Student: The target is a TF-B3 domain-containing protein from Nyssa sinensis. Its sequence is: MNGRELSFKKKLSSTDVNRNLEIPRSRARHLPAGNQTMRVLEQNGRPWLLKCSRRRGGRRYLTDQWRDFVRTVTPRKGDILRFYYSAADVFRLDPLAL

The starting design is an 85-residue minibinder: GIEMKWEQHIYKIKKEDGSPLEVFVFIKTTTTKDGKKTTKTSKAWVAFVENGKAKTVEISASEFEKYKNDEKLLAKFLLEAVKKA

Folding the sequences together gives this model.
């Protein structure tokens, strides 16, 4: 929390949980260019390699290990994920509440 | 109190078929000071992208620390972790 810069937050939809996380179109900061991989670190230190993939209509999604993340961490619709910028292509993720 | 530190290391290793693979090692160390006693615990993971698929596997932080200064032993250790992912 201290000195961290928020890249974006997402309140999870059913589609995010069942498919891939759709990145909000506006206000996301520090996203990698193109289809590059974000290295997302949970508070326990576990990394998730999430490709920032561009799809039809210019929408961007987190892919690759997103399905593994959902299976392991079990986020639910309505949970809020906050992604904080740490370094080039490295992001930290706050733990899920409760 | 409690202090947390995150580290990332990047290595290029050679798979059994001779092809290169870039792997990331992530280490989180928690240091707890209680009076005169200091306790450190670490968790570590290997992460990589192979054939367009990203994978992660937990590894022993103590073994990584033991091998990290021996290039051949580290490469063998990391390759074994990649096979388990």

What is the site like?

Tutor: It is mostly a strand surface, where the target's hydrophobic L41, P47 and L49 lie alongside positively charged R39, with polar D64, Q65 and D68 on a neighbouring loop and helix. The binder meets it with four strands. Every structure and effect here is predicted, and none comes from measurement.

Student: Call the best design so far the template. What does the first step, K28R on binder strand 2, do?

Tutor: It is predicted to diminish binding. K28 hydrogen-bonds to the backbone of target Q43 and rests against Q43, N44 and G45. Arginine adds a bond to the N44 backbone but gives up packing on Q43. That trade does not clearly explain the loss, and K28 stays.

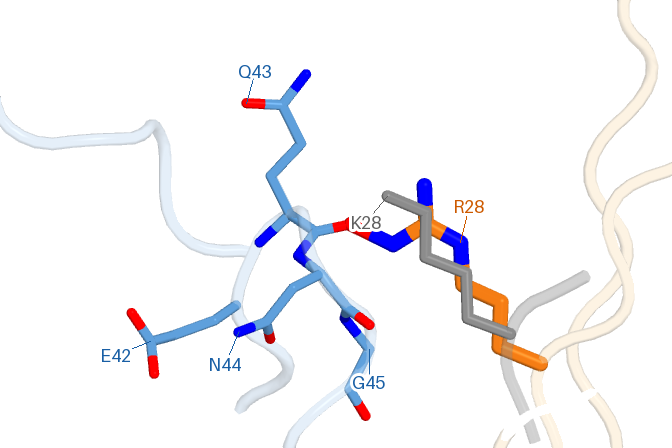
K28R is shown near target Q43, N44 and G45, with the old side chain gray, the new one orange and target residues blue. Only one of the repeated predictions is pictured each time, with dashes for its possible hydrogen bonds; a bond that most other predictions lack is treated as absent in the text.

Student: What about A54M, on strand 4?

Tutor: It underperforms in silico. Alanine sits against target L49, D64 and Q65. Methionine trades D64 for W48 and D68, but the binder shifts. Its F26 gains target L49, while its K28 loses N44 and G45 and its T56 loses P47. The extra bulk probably unsettles the rest of the interface.

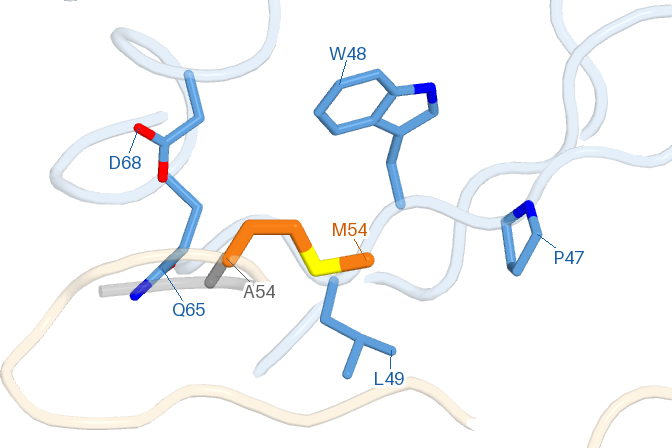
A54M is shown near target W48, L49, Q65 and D68, with the old binder laid onto the new pose.

Student: And Q8E, on strand 1?

Tutor: That is a predicted gain, and it enters the template. Glutamine hydrogen-bonds to target R39, whereas glutamate lies against it and forms a salt bridge. A negative charge with the same reach seems well suited to this arginine.

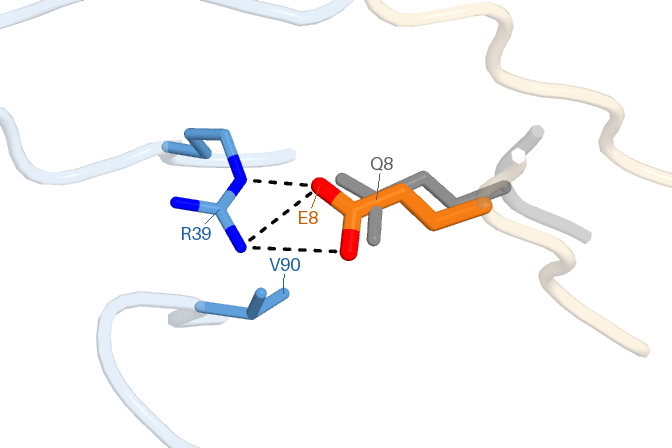
Q8E is shown with target R39 and V90.

Student: The next step pairs M4I on strand 1 with V49I on strand 3. How does it fare?

Tutor: The pair outperforms the template in silico, so both carry forward. Neither residue at position 4 keeps steady contact with the target. V49 only grazes target L49, while isoleucine, one carbon larger, packs against it. That is a plausible source of the gain, though neither replacement is tested alone.

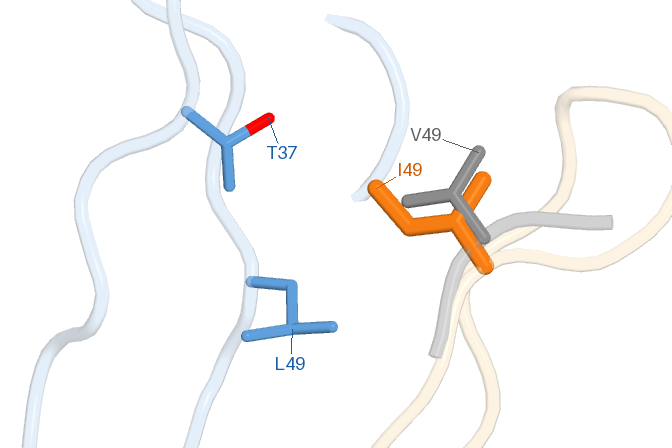
V49I is shown with target T37 and L49.

Student: What happens with E8M and I49M together?

Tutor: A large predicted loss. In the template, E8 pairs with target R39 and I49 meets target L49, but the variant cannot be placed reliably. Methionine has neither glutamate's charge nor isoleucine's branched shape, and either difference could matter.

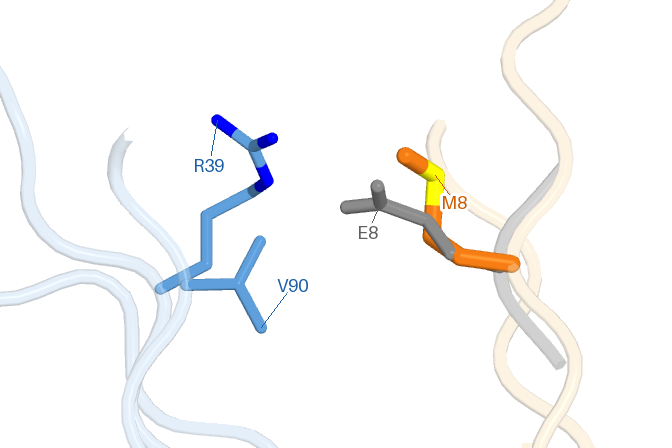
E8M is shown near target R39 and V90, with the variant laid onto the earlier pose.

Student: How about W6L on strand 1 with K53L on strand 4?

Tutor: They are predicted to be deleterious. W6 spans target L41, G45 and R92, while leucine reaches only R92. K53 merely brushes target Q65, and leucine there has no lasting contact. Losing the broad ring looks the likelier cause, but the effects are not separated.

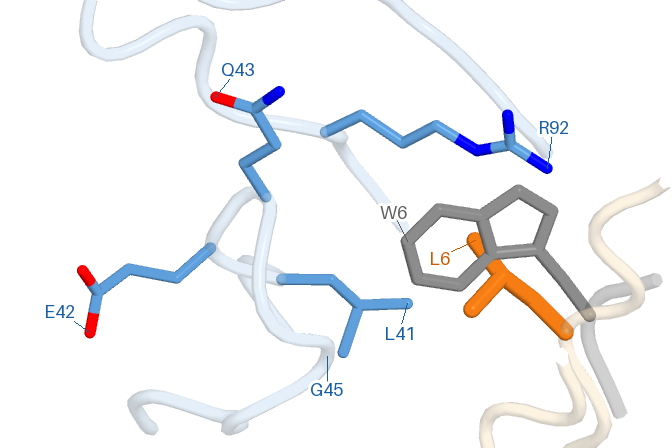
W6L is shown with target L41, G45 and R92.

Student: And F26I on strand 2 with W45L on strand 3?

Tutor: This step is predicted to diminish binding sharply. F26 covers target R39, L41 and P47, and W45 lies along target N44 through P47. The variant has no dependable pose. Smaller aliphatic side chains may fail to cover that surface, although I cannot say which ring matters more.

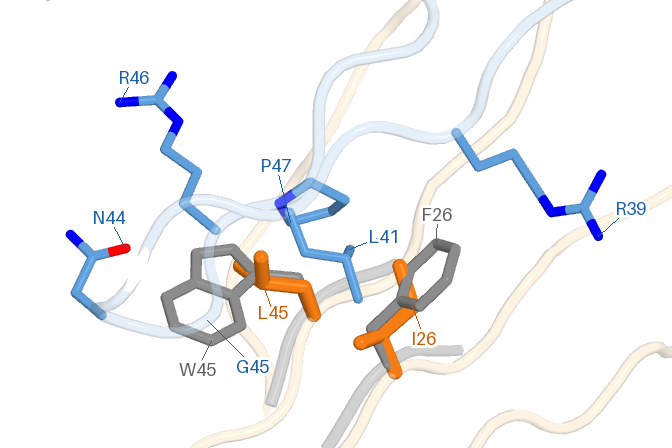
F26I and W45L are shown near target R39, L41, R46 and P47, with the variant laid onto the earlier pose.

Student: What does A47L do on strand 3?

Tutor: It underperforms badly in silico. Alanine's methyl group sits against target L49, and with leucine the binder's placement becomes uncertain. Both are hydrophobic, so the likely problem is a lack of room.

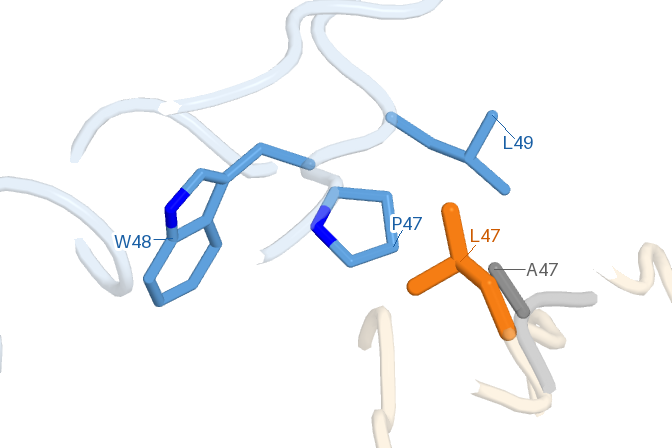
A47L is shown with target P47, W48 and L49.

Student: What about G52N, in a binder loop?

Tutor: It is predicted to boost binding and joins the template. Glycine hardly reaches target Q65. Asparagine packs against target D64 and hydrogen-bonds to both D64 and Q65, with a backbone bond to Q65 as well. These polar contacts apparently outweigh binder K28 losing touch with target G45.

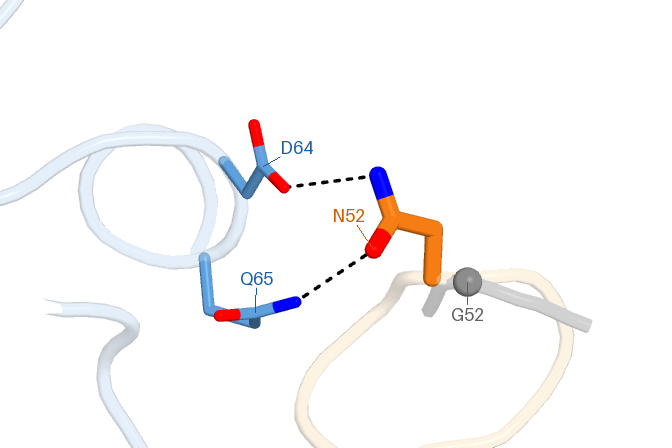
G52N is shown near target D64 and Q65, with the old binder laid onto the new pose.

Student: Back on strand 1, how does E8N fare?

Tutor: The predicted loss is large. Asparagine cannot form E8's salt bridge to target R39, and no trustworthy pose emerges. Charge is probably only part of the reason, since neutral glutamine bonds to R39 in the starting design. Asparagine, one carbon shorter, may also lack the reach.

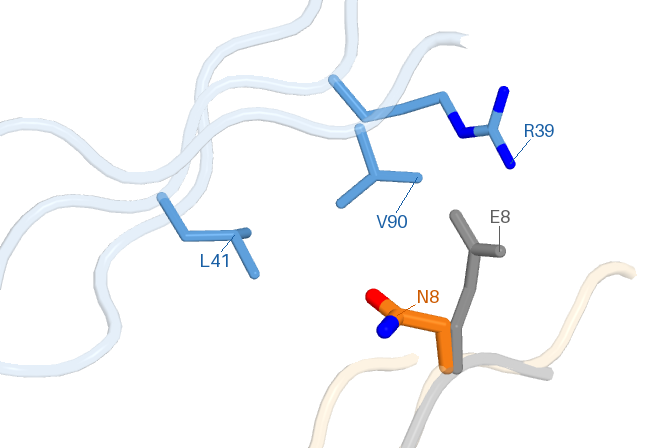
E8N is shown near target R39, L41 and V90, with the variant laid onto the earlier pose.

Student: And K43H with A47Q, both on strand 3?

Tutor: Together they are predicted to be strongly deleterious. K43 only skims target N44, while A47 now nestles against target P47 and L49. The new contacts cannot be modelled with confidence. Crowding at position 47 would agree with the A47L step, though K43H may contribute.

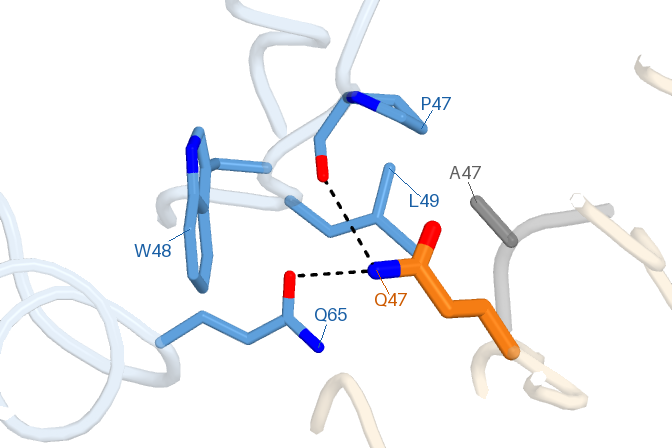
A47Q is shown with target P47, W48, L49 and Q65.

Student: What comes of E8K with W45F?

Tutor: That variant underperforms by a wide margin in silico and has no reliable pose. Lysine would put a positive charge where E8 pairs with target R39. Phenylalanine offers less surface than W45 spreads over target G45, R46 and P47. Repulsion, lost packing or both could be responsible.

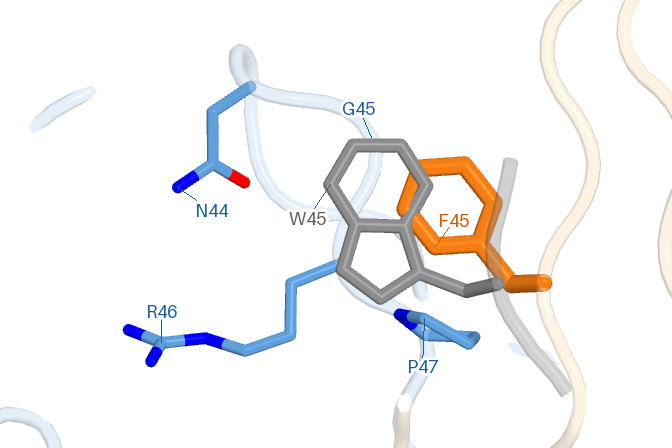
W45F is shown with target G45, R46 and P47.

Student: And E8W by itself?

Tutor: It is predicted to diminish binding greatly. The salt bridge to target R39 is no longer possible, and where the binder sits is unclear. Aromatic rings can stack on arginine, but this position seems to need a slimmer side chain that accepts hydrogen bonds.

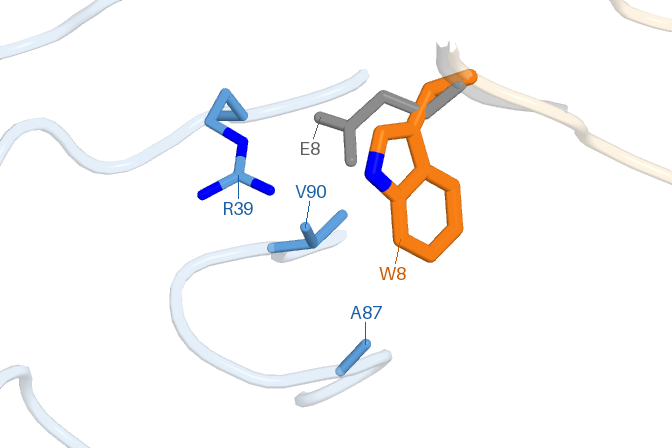
E8W is shown near target R39, A87 and V90, with the variant laid onto the earlier pose.

Student: How does F24L on strand 2 do alongside N52Q?

Tutor: They bring a large predicted loss. F24 leans on target R39 and L49, and N52 bonds to target D64 and Q65, but the variant yields no convincing arrangement. Leucine may cover too little, or glutamine may carry its amide too far. This step cannot distinguish the two.

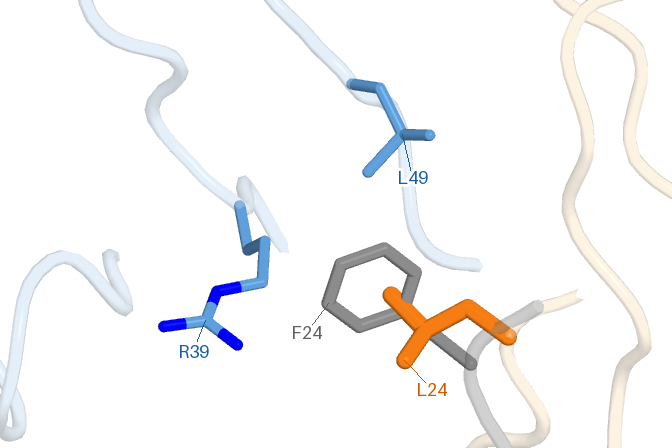
F24L is shown with target R39 and L49.

Student: What if E8Q and N52G restore two starting residues?

Tutor: The combination is predicted to be deleterious. The salt bridge to target R39 becomes a hydrogen bond, and the loop loses its bonds to target D64 and Q65. Other contacts rearrange: binder K28 regains target G45, for example, while A54 loses a backbone bond to target D68. The result agrees with the separate predicted gains from Q8E and G52N.

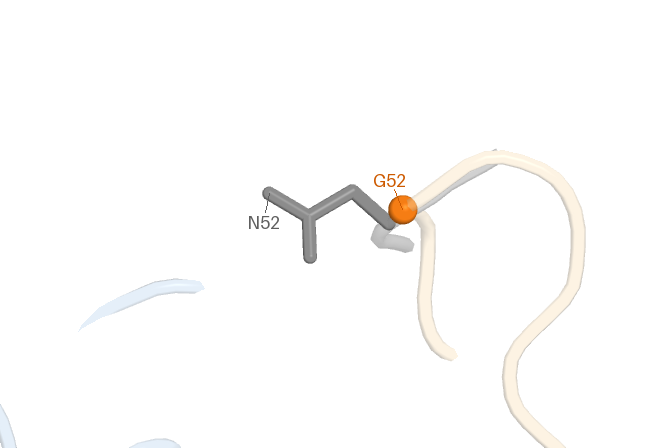
N52G is shown with the old binder laid onto the new pose and no target residue near enough to draw.

Student: And K28R combined with K53R?

Tutor: This step is predicted to be about neutral, so the template stands. Either residue at position 28 bonds to the backbone of target Q43. K53 scarcely meets target Q65 and D68, whereas R53 forms a salt bridge with D68 but also approaches the target's positive R71. Those effects may cancel, or a benefit there may offset K28R, which alone is a predicted loss in the starting design.

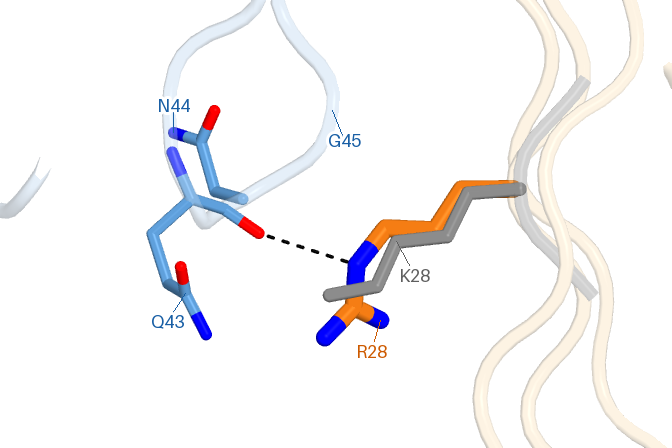
K28R is shown with target Q43, N44 and G45.

Student: Which design is best overall?

Tutor: The template carrying M4I, Q8E, V49I and G52N. It far outperforms the start in silico, and its interface is predicted with confidence. Its sequence is: GIEIKWEEHIYKIKKEDGSPLEVFVFIKTTTTKDGKKTTKTSKAWVAFIENNKAKTVEISASEFEKYKNDEKLLAKFLLEAVKKA

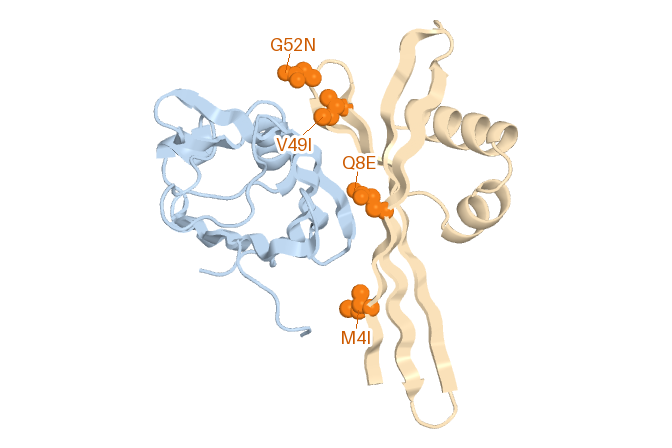
The whole final complex is shown with the target pale blue, the binder pale orange and side chains that differ from the start as orange spheres.

Student: So what does this target want from a binder?

Tutor: The predictions favor close packing combined with well-matched polar contacts. The clearest preferences are glutamate at binder position 8, facing target R39, and asparagine at 52, bonding to target D64 and Q65. Alanine suits position 47, against target P47 and L49, and position 54, against target W48, Q65 and D68.

They also favor keeping the binder's aromatic W6, F24, F26 and W45 over the target's strands, with I49 against target L49, though that evidence comes from paired replacements. Lysine serves at 28, bonding to the backbone of target Q43. The things to avoid are extra bulk at 47 or 54, smaller side chains in place of the aromatics, and a shorter, hydrophobic or probably positive residue at 8.